Student: The target is a DUF2344 domain-containing protein, with this sequence: MNDIKFPLKVRFYKGNDMRYFSALDLVRVFERALRRTSLPLYFTKGFSPRVKMSFSRALKLGVEGEIEVTFYFTREISADELKGKLSSQLPDGLIMAD

The starting minibinder is: GKLTAEEKMELLFDALLPLPPSAFQALAKIRRLIDEGKEVTAEEVEKAFRDTVERIKKRKNSPKYKFSDKEVEEVLERLKEKVKIINQ

Predicted complex (target, then binder):
Amino acid sequence: MNDIKFPLKVRFYKGNDMRYFSALDLVRVFERALRRTSLPLYFTKGFSPRVKMSFSRALKLGVEGEIEVTFYFTREISADELKGKLSSQLPDGLIMAD
Amino acid sequence: GKLTAEEKMELLFDALLPLPPSAFQALAKIRRLIDEGKEVTAEEVEKAFRDTVERIKKRKNSPKYKFSDKEVEEVLERLKEKVKIINQ
Repeated sequence: MNDIKFPLKVRFYKGNDMRYFSALDLVRVFERALRRTSLPLYFTKGFSPRVKMSFSRALKLGVEGEIEVTFYFTREISADELKGKLSSQLPDGLIMAD
Repeated sequence: GKLTAEEKMELLFDALLPLPPSAFQALAKIRRLIDEGKEVTAEEVEKAFRDTVERIKKRKNSPKYKFSDKEVEEVLERLKEKVKIINQ
């Protein structure tokens, strides 16, 4: 099988209570939400594979604003499909942009 | 204690794993206490958790937010046990 990953960069507004979560806390939130979508997630390699994602923009703790995250899939996923499946899984205060 | 703030948060997130990710919102206020070096009490955790569950129930009758009172109490019990570990 090919080990191909398809990146999808998306923006979220982090507000209200979510502004107090660190980037690692957000990874925990996103991983659990993504696992509930049945989307074809790309996992890191190694002993304890994790859902692959990376943050290109982080905010200071307690600051509201936009964050930017790249998710990885085993096939191409559109932003619209991701939004339709992920948004309902997220806590209040973490809203997918566009 | 000998646990870092991130290790404390991991224990709390683990207690919530059976519930939908929207339940993780309960931990945001608790994160503030941990970062400030303040004691995290079982009462504060219970209030934050129950307030969050109530908010989730009010988000209309979405199937993804269905959980029984028994499941809520079981998760709360696990949260309280994690609080004891965090305060050691």

Tutor: All structures and binding outcomes here come from computational predictions rather than measurements.

Student: Does the binder variant Ser22Tyr/Leu27Phe outperform the starting design?

Tutor: No, it is predicted to underperform badly. Both mutations sit in helix 2. Tyr22 rests against target Pro91, which serine only grazed, but Phe27 mostly loses leucine's contact with target Phe21. Binder Arg31 also loses its hydrogen bond to target Ser22. The larger rings may shift the helix, and new salt bridges elsewhere do not compensate.

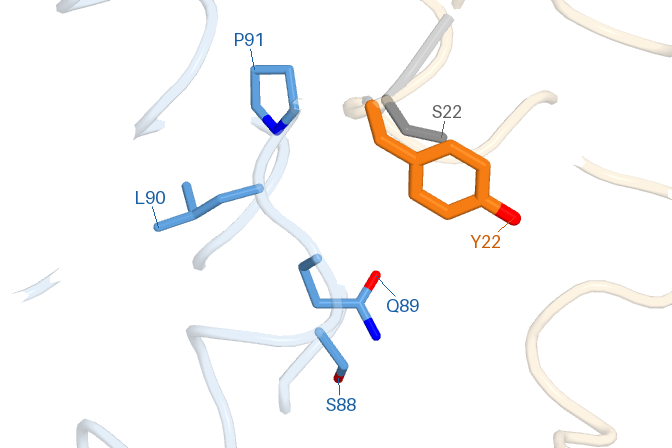
Ser22Tyr is shown near target Gln89, Leu90 and Pro91, with the old side chain gray, the new one orange and target residues blue. In every panel, a dashed line is a polar contact in that particular model; some don't hold up in repeat predictions, and the text doesn't count them.

Student: Would Met9His/Leu19Gln disrupt binding?

Tutor: Yes, predicted binding is severely disrupted. Met9 in helix 1 only brushes target Phe21, Asp25 and Arg28, as loop residue Leu19 does target Arg32. The variant cannot be placed reliably, and such light contacts do not explain why. These hydrophobic side chains may support the binder's own fold.

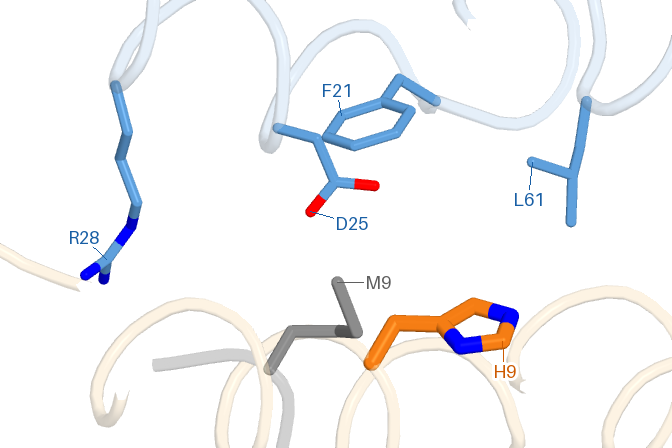
Met9His is shown with target Phe21, Asp25, Arg28 and Leu61.

Student: Would Arg32Met/Arg59Gln make a stronger or weaker candidate?

Tutor: Neither; it is predicted to be about equivalent, so the start remains the running best. Met32 in helix 2 lies against target Tyr20 as arginine did, suggesting that this contact needs no charge. In the loop, Gln59 gives up arginine's salt bridge to target Asp92, with no evident net cost for the pair.

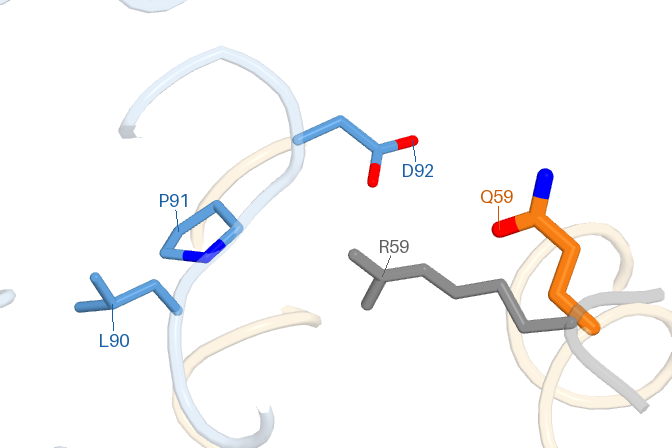
Arg59Gln is shown with target Leu90, Pro91 and Asp92.

Student: Does binding rise after Leu17Glu/Gln25Leu?

Tutor: Yes, predicted binding rises, and both mutations carry forward. In helix 2, Gln25 contacted target Met18, while Leu25 also reaches target Pro91 and Asp92. Loop residue 17 stays against target Arg32 but loses its backbone hydrogen bond there. Leucine plausibly suits the nonpolar methionine and proline, and glutamate the nearby positive charge, though neither mutation is tested alone.

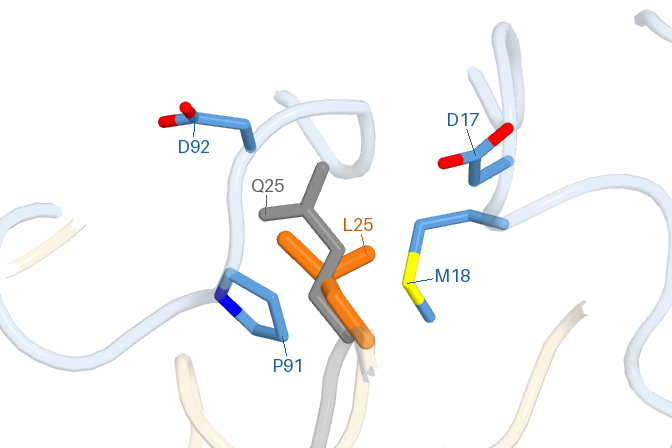
Gln25Leu is shown with target Asp17, Met18, Pro91 and Asp92.

Student: Does Met9Gln/Glu17Leu/Leu25Glu/Lys57Arg outperform the new running best?

Tutor: No, it is predicted to underperform. Glu25 loses target Met18 and, despite a hydrogen bond to the backbone of target Asp92, brings a negative charge close to that acid, which may repel it. Gln9 loosens the contact with target Phe21. Leu17 still meets target Arg32, and position 57 in helix 3 makes no lasting contact either way.

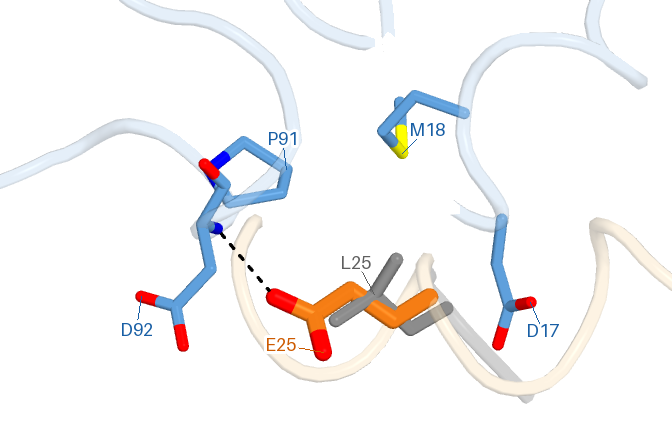
Leu25Glu is shown with target Asp17, Met18, Pro91 and Asp92.

Student: Would Glu17Tyr/Pro20Tyr disrupt binding?

Tutor: Yes, modelled binding weakens. Tyr17 keeps the contact with target Arg32, but Tyr20, in the same loop, loses proline's contact with target Arg36. Binder Pro21 also comes away from target Arg32. Proline restricts the backbone, so Pro20 may hold this loop in a useful shape.

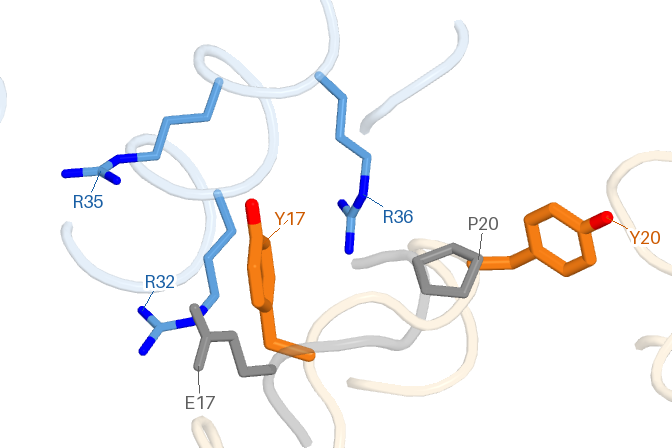
Glu17Tyr/Pro20Tyr is shown with target Arg32, Arg35 and Arg36.

Student: Is Arg31Tyr/Lys64Leu a stronger or weaker candidate?

Tutor: Much weaker, by prediction. Arg31 in helix 2 lies against target Phe21, hydrogen-bonds to target Ser22 and forms a salt bridge with target Asp25, while loop residue Lys64 touches target Ser88. No dependable bound arrangement emerges for the variant. Tyrosine cannot replace that charge pairing, which is a plausible cause, although Lys64Leu may contribute.

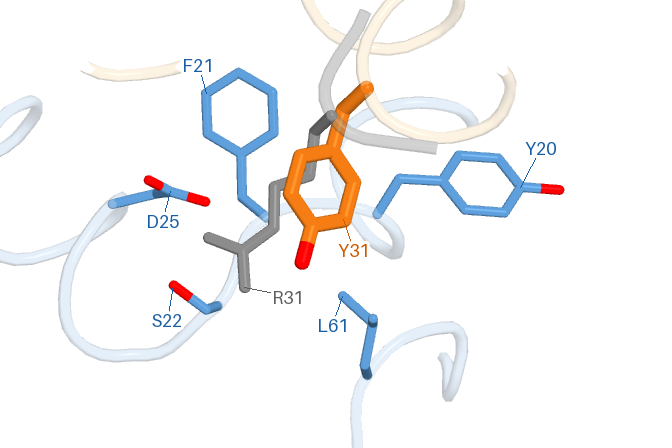
Arg31Tyr is shown with target Tyr20, Phe21, Ser22 and Asp25.

Student: Does binding rise after Pro21Ala/Phe24Leu?

Tutor: Yes, predicted binding rises greatly, making this the running best. Both helix 2 side chains shrink. Ala21 keeps target Arg32 and Ala33 but gives up target Arg36 and Pro91, and Leu24 meets target Val29 and Arg32 as phenylalanine did. Binder Leu16 gains a backbone hydrogen bond to target Arg32, while binder Ala28 and Lys29 gain target Phe21 and Asp17, respectively. The helix may settle better with less bulk, but this round cannot divide the credit.

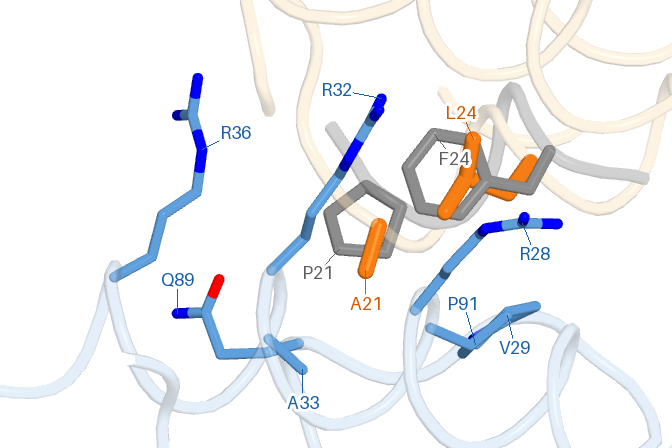
Pro21Ala/Phe24Leu is shown with target Val29, Arg32, Ala33, Arg36 and Pro91.

Student: Does Phe13Glu/Arg59Tyr outperform that design?

Tutor: No, it is predicted to fall far short. Phe13 in helix 1 spans target Phe21, Asp25, Arg28 and Val29, while Arg59 bonds to target Asp92 and the backbone of target Leu90. The variant's placement is uncertain, but glutamate would remove a broad nonpolar surface and put an acid near target Asp25, and tyrosine would forfeit a salt bridge.

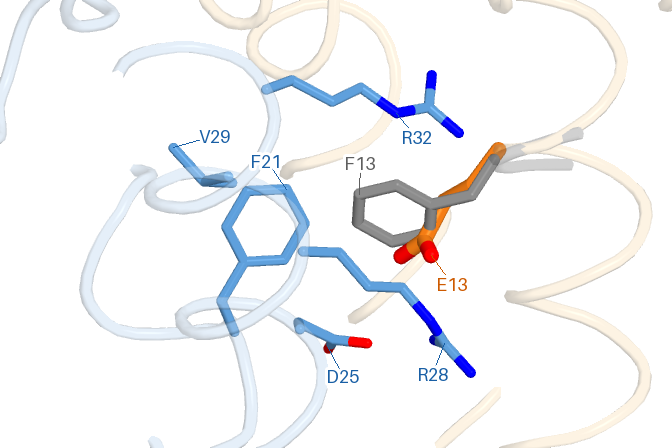
Phe13Glu is laid onto the earlier design's pose beside target Phe21, Asp25, Arg28, Val29 and Arg32.

Student: Would Glu17Leu/Arg31Lys disrupt binding?

Tutor: Yes, the predicted loss is large. Position 17 only grazes target Arg32 before and after. Lys31 keeps the salt bridge to target Asp25 and contacts target Tyr20 and Phe21, but its hydrogen bond goes to the backbone of target Tyr20 instead of target Serine 22. Arginine's branched tip may therefore matter beyond its charge, although the loss of Glu17 could also count.

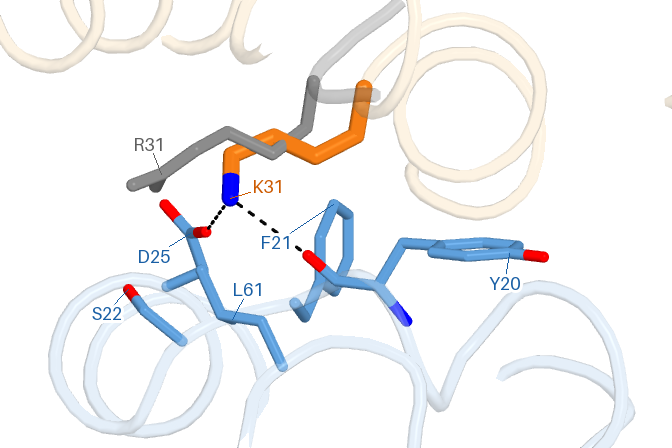
Arg31Lys is shown with target Tyr20, Phe21, Ser22 and Asp25.

Student: Would Glu17Ala/Ala28Ile be stronger or weaker?

Tutor: Far weaker, the prediction suggests. Ala17, like glutamate, hardly reaches target Arg32. Ile28 in helix 2 keeps alanine's contacts with target Asp17 and Phe21 and adds target Tyr20. However, binder Arg32 loses its hydrogen bond to that tyrosine, binder Lys29 loses target Asp17, and binder Phe13 loses target Val29. The branched side chain may wedge its neighbours away.

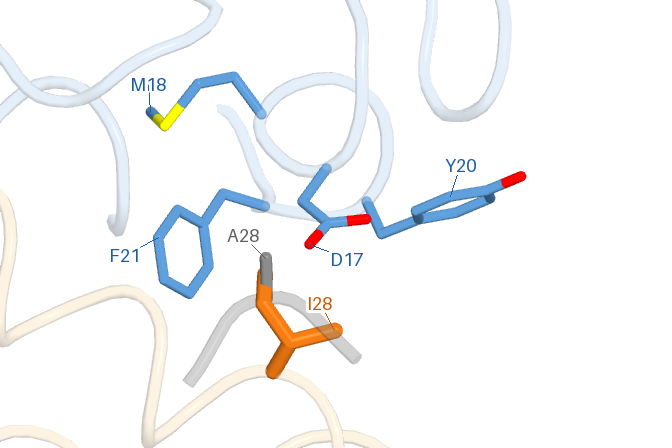
Ala28Ile is shown with target Asp17, Met18, Tyr20 and Phe21.

Student: Does binding rise after Glu17Leu/Pro20Gly/Leu24Glu/Arg55Leu?

Tutor: No, computed binding falls sharply, and the variant has no reliable docked position. Beforehand, Glu17 skims target Arg32, Pro20 meets target Arg36, Leu24 covers target Val29 and Arg32, and Arg55 in helix 3 pairs with target Asp92. A floppier loop, a charge against valine and a missing salt bridge could each hurt.

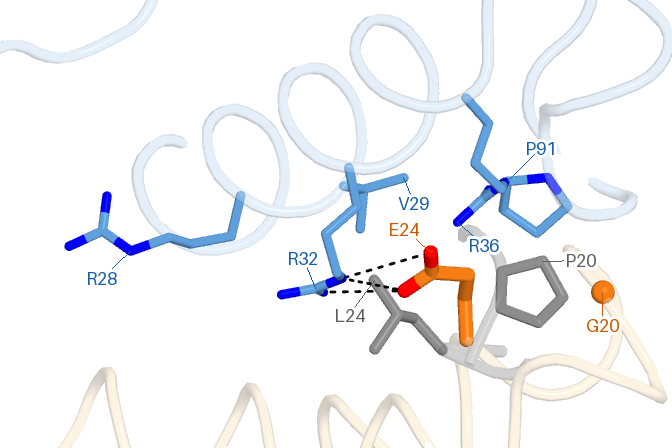
Pro20Gly/Leu24Glu is shown with target Arg28, Val29, Arg32 and Arg36.

Student: Does Glu6Gln/Pro20Asp/Ala21Val/Arg59Phe outperform the running best?

Tutor: No, it is expected to do far worse. Gln6 in helix 1 removes a like charge near target Asp25 and touches target Leu24, and Val21 adds target Pro91. But Asp20 largely lets go of target Arg36, and Phe59 loses the bonds to target Leu90 and Asp92. Binder Phe13 and Arg31 also lose target Phe21 and Ser22, respectively, suggesting that the whole fit shifts.

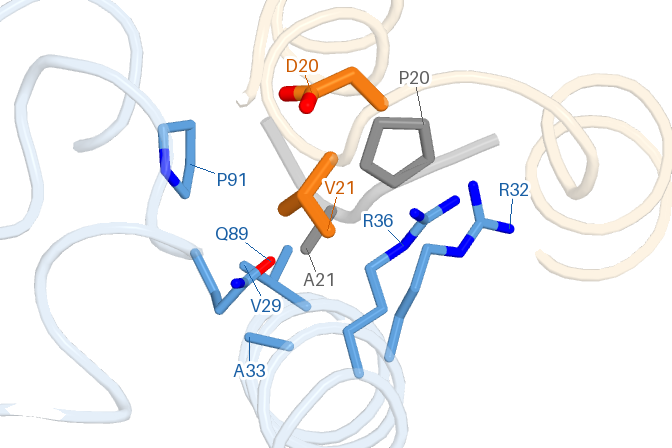
Pro20Asp/Ala21Val is shown with target Arg32, Ala33, Arg36 and Pro91.

Student: Would Leu16Met/Pro18Ser/Leu24Phe/Asp35Asn disrupt binding?

Tutor: No, it enhances predicted binding, and all four carry forward. In helix 2, Asp35 scarcely reached target Tyr20, whereas Asn35 hydrogen-bonds to its backbone and touches target Leu61. An amide can donate a hydrogen bond that a carboxylate cannot, which may help. Phe24 retains leucine's partners, target Val29 and Arg32, so the ring seems acceptable here.

Met16 in helix 1 loses its backbone hydrogen bond to target Arg32, while loop position 18 switches its own from target Arg36 to Arg32. Binder Glu10 and Asp14 gain salt bridges to target Arg28, but these also appeared in the previous round, so they do not guarantee improvement.

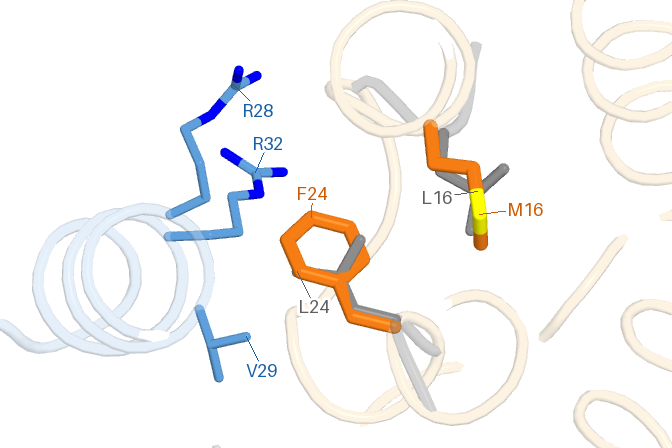
Leu16Met/Leu24Phe is shown with target Arg28, Val29 and Arg32.

Student: Is Gly1Met/Leu25Gly a stronger or weaker candidate?

Tutor: It is predicted to be much weaker. Position 1, at the chain's tip, makes no stable target contact in either form, which points toward position 25. Glycine leaves only a trace of leucine's contact with target Met18 and tends to destabilize helices. Binder Asp14 also loses its salt bridge to target Arg28.

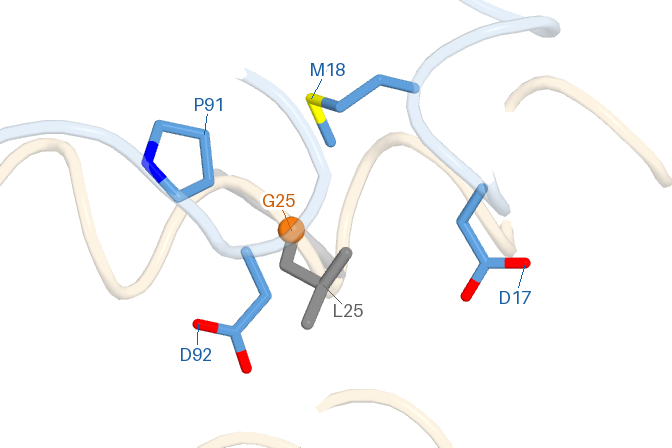
Leu25Gly is shown with target Asp17, Met18, Pro91 and Asp92.

Student: Does binding rise after Glu6Met/Phe24Tyr/Ala28Phe/Arg55His?

Tutor: No, predicted binding drops steeply. Position 6 remains marginal near target Leu24, and Tyr24 adds target Arg28. Phe28 trades target Met18 for Tyr20, His55 loses the salt bridge to target Asp92, and binder Phe13 comes off target Phe21 and Val29. As with isoleucine, bulk at position 28 may pry the surfaces apart, though it is not isolated.

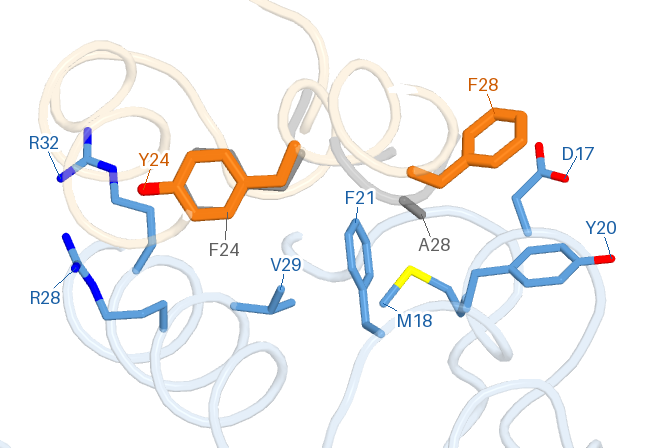
Phe24Tyr/Ala28Phe is shown with target Met18, Tyr20, Phe21, Arg28 and Val29.

Student: Which design is best overall?

Tutor: The one carrying Leu16Met/Leu17Glu/Pro18Ser/Pro21Ala/Gln25Leu/Asp35Asn, with Phe24 restored. It is predicted to bind far better than the start, with a confidently modelled interface.

Its sequence is: GKLTAEEKMELLFDAMESLPASAFLALAKIRRLINEGKEVTAEEVEKAFRDTVERIKKRKNSPKYKFSDKEVEEVLERLKEKVKIINQ

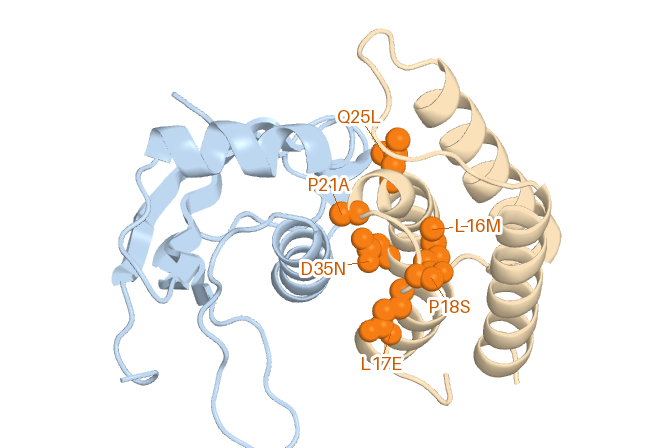
The final complex is shown with the target pale blue, the binder pale orange and side chains that differ from the start as orange spheres.

Student: What does this target want from a binder?

Tutor: Mutations always come in groups here, so individual preferences are inferences. The predictions favor a hydrophobic centre, with Phe13 over target Phe21 and Val29, leucine or phenylalanine at 24 against target Val29, Leu25 on target Met18, and Leu27 on target Phe21. They favor small alanines at binder positions 21 and 28, and a loop that keeps Pro20 beside target Arg36 while offering backbone hydrogen bonds to target Arg32.

Around that centre, they favor Arg31 engaging target Ser22 and Asp25, Asn35 reaching the backbone of target Tyr20, and Arg55 and Arg59 facing target Asp92, although one variant tolerates glutamine at 59. They argue against acids at binder positions 13, 24 or 25, glycine at 25, bulk at 28, and replacing Pro20 or Arg31, even when lysine preserves the latter's charge.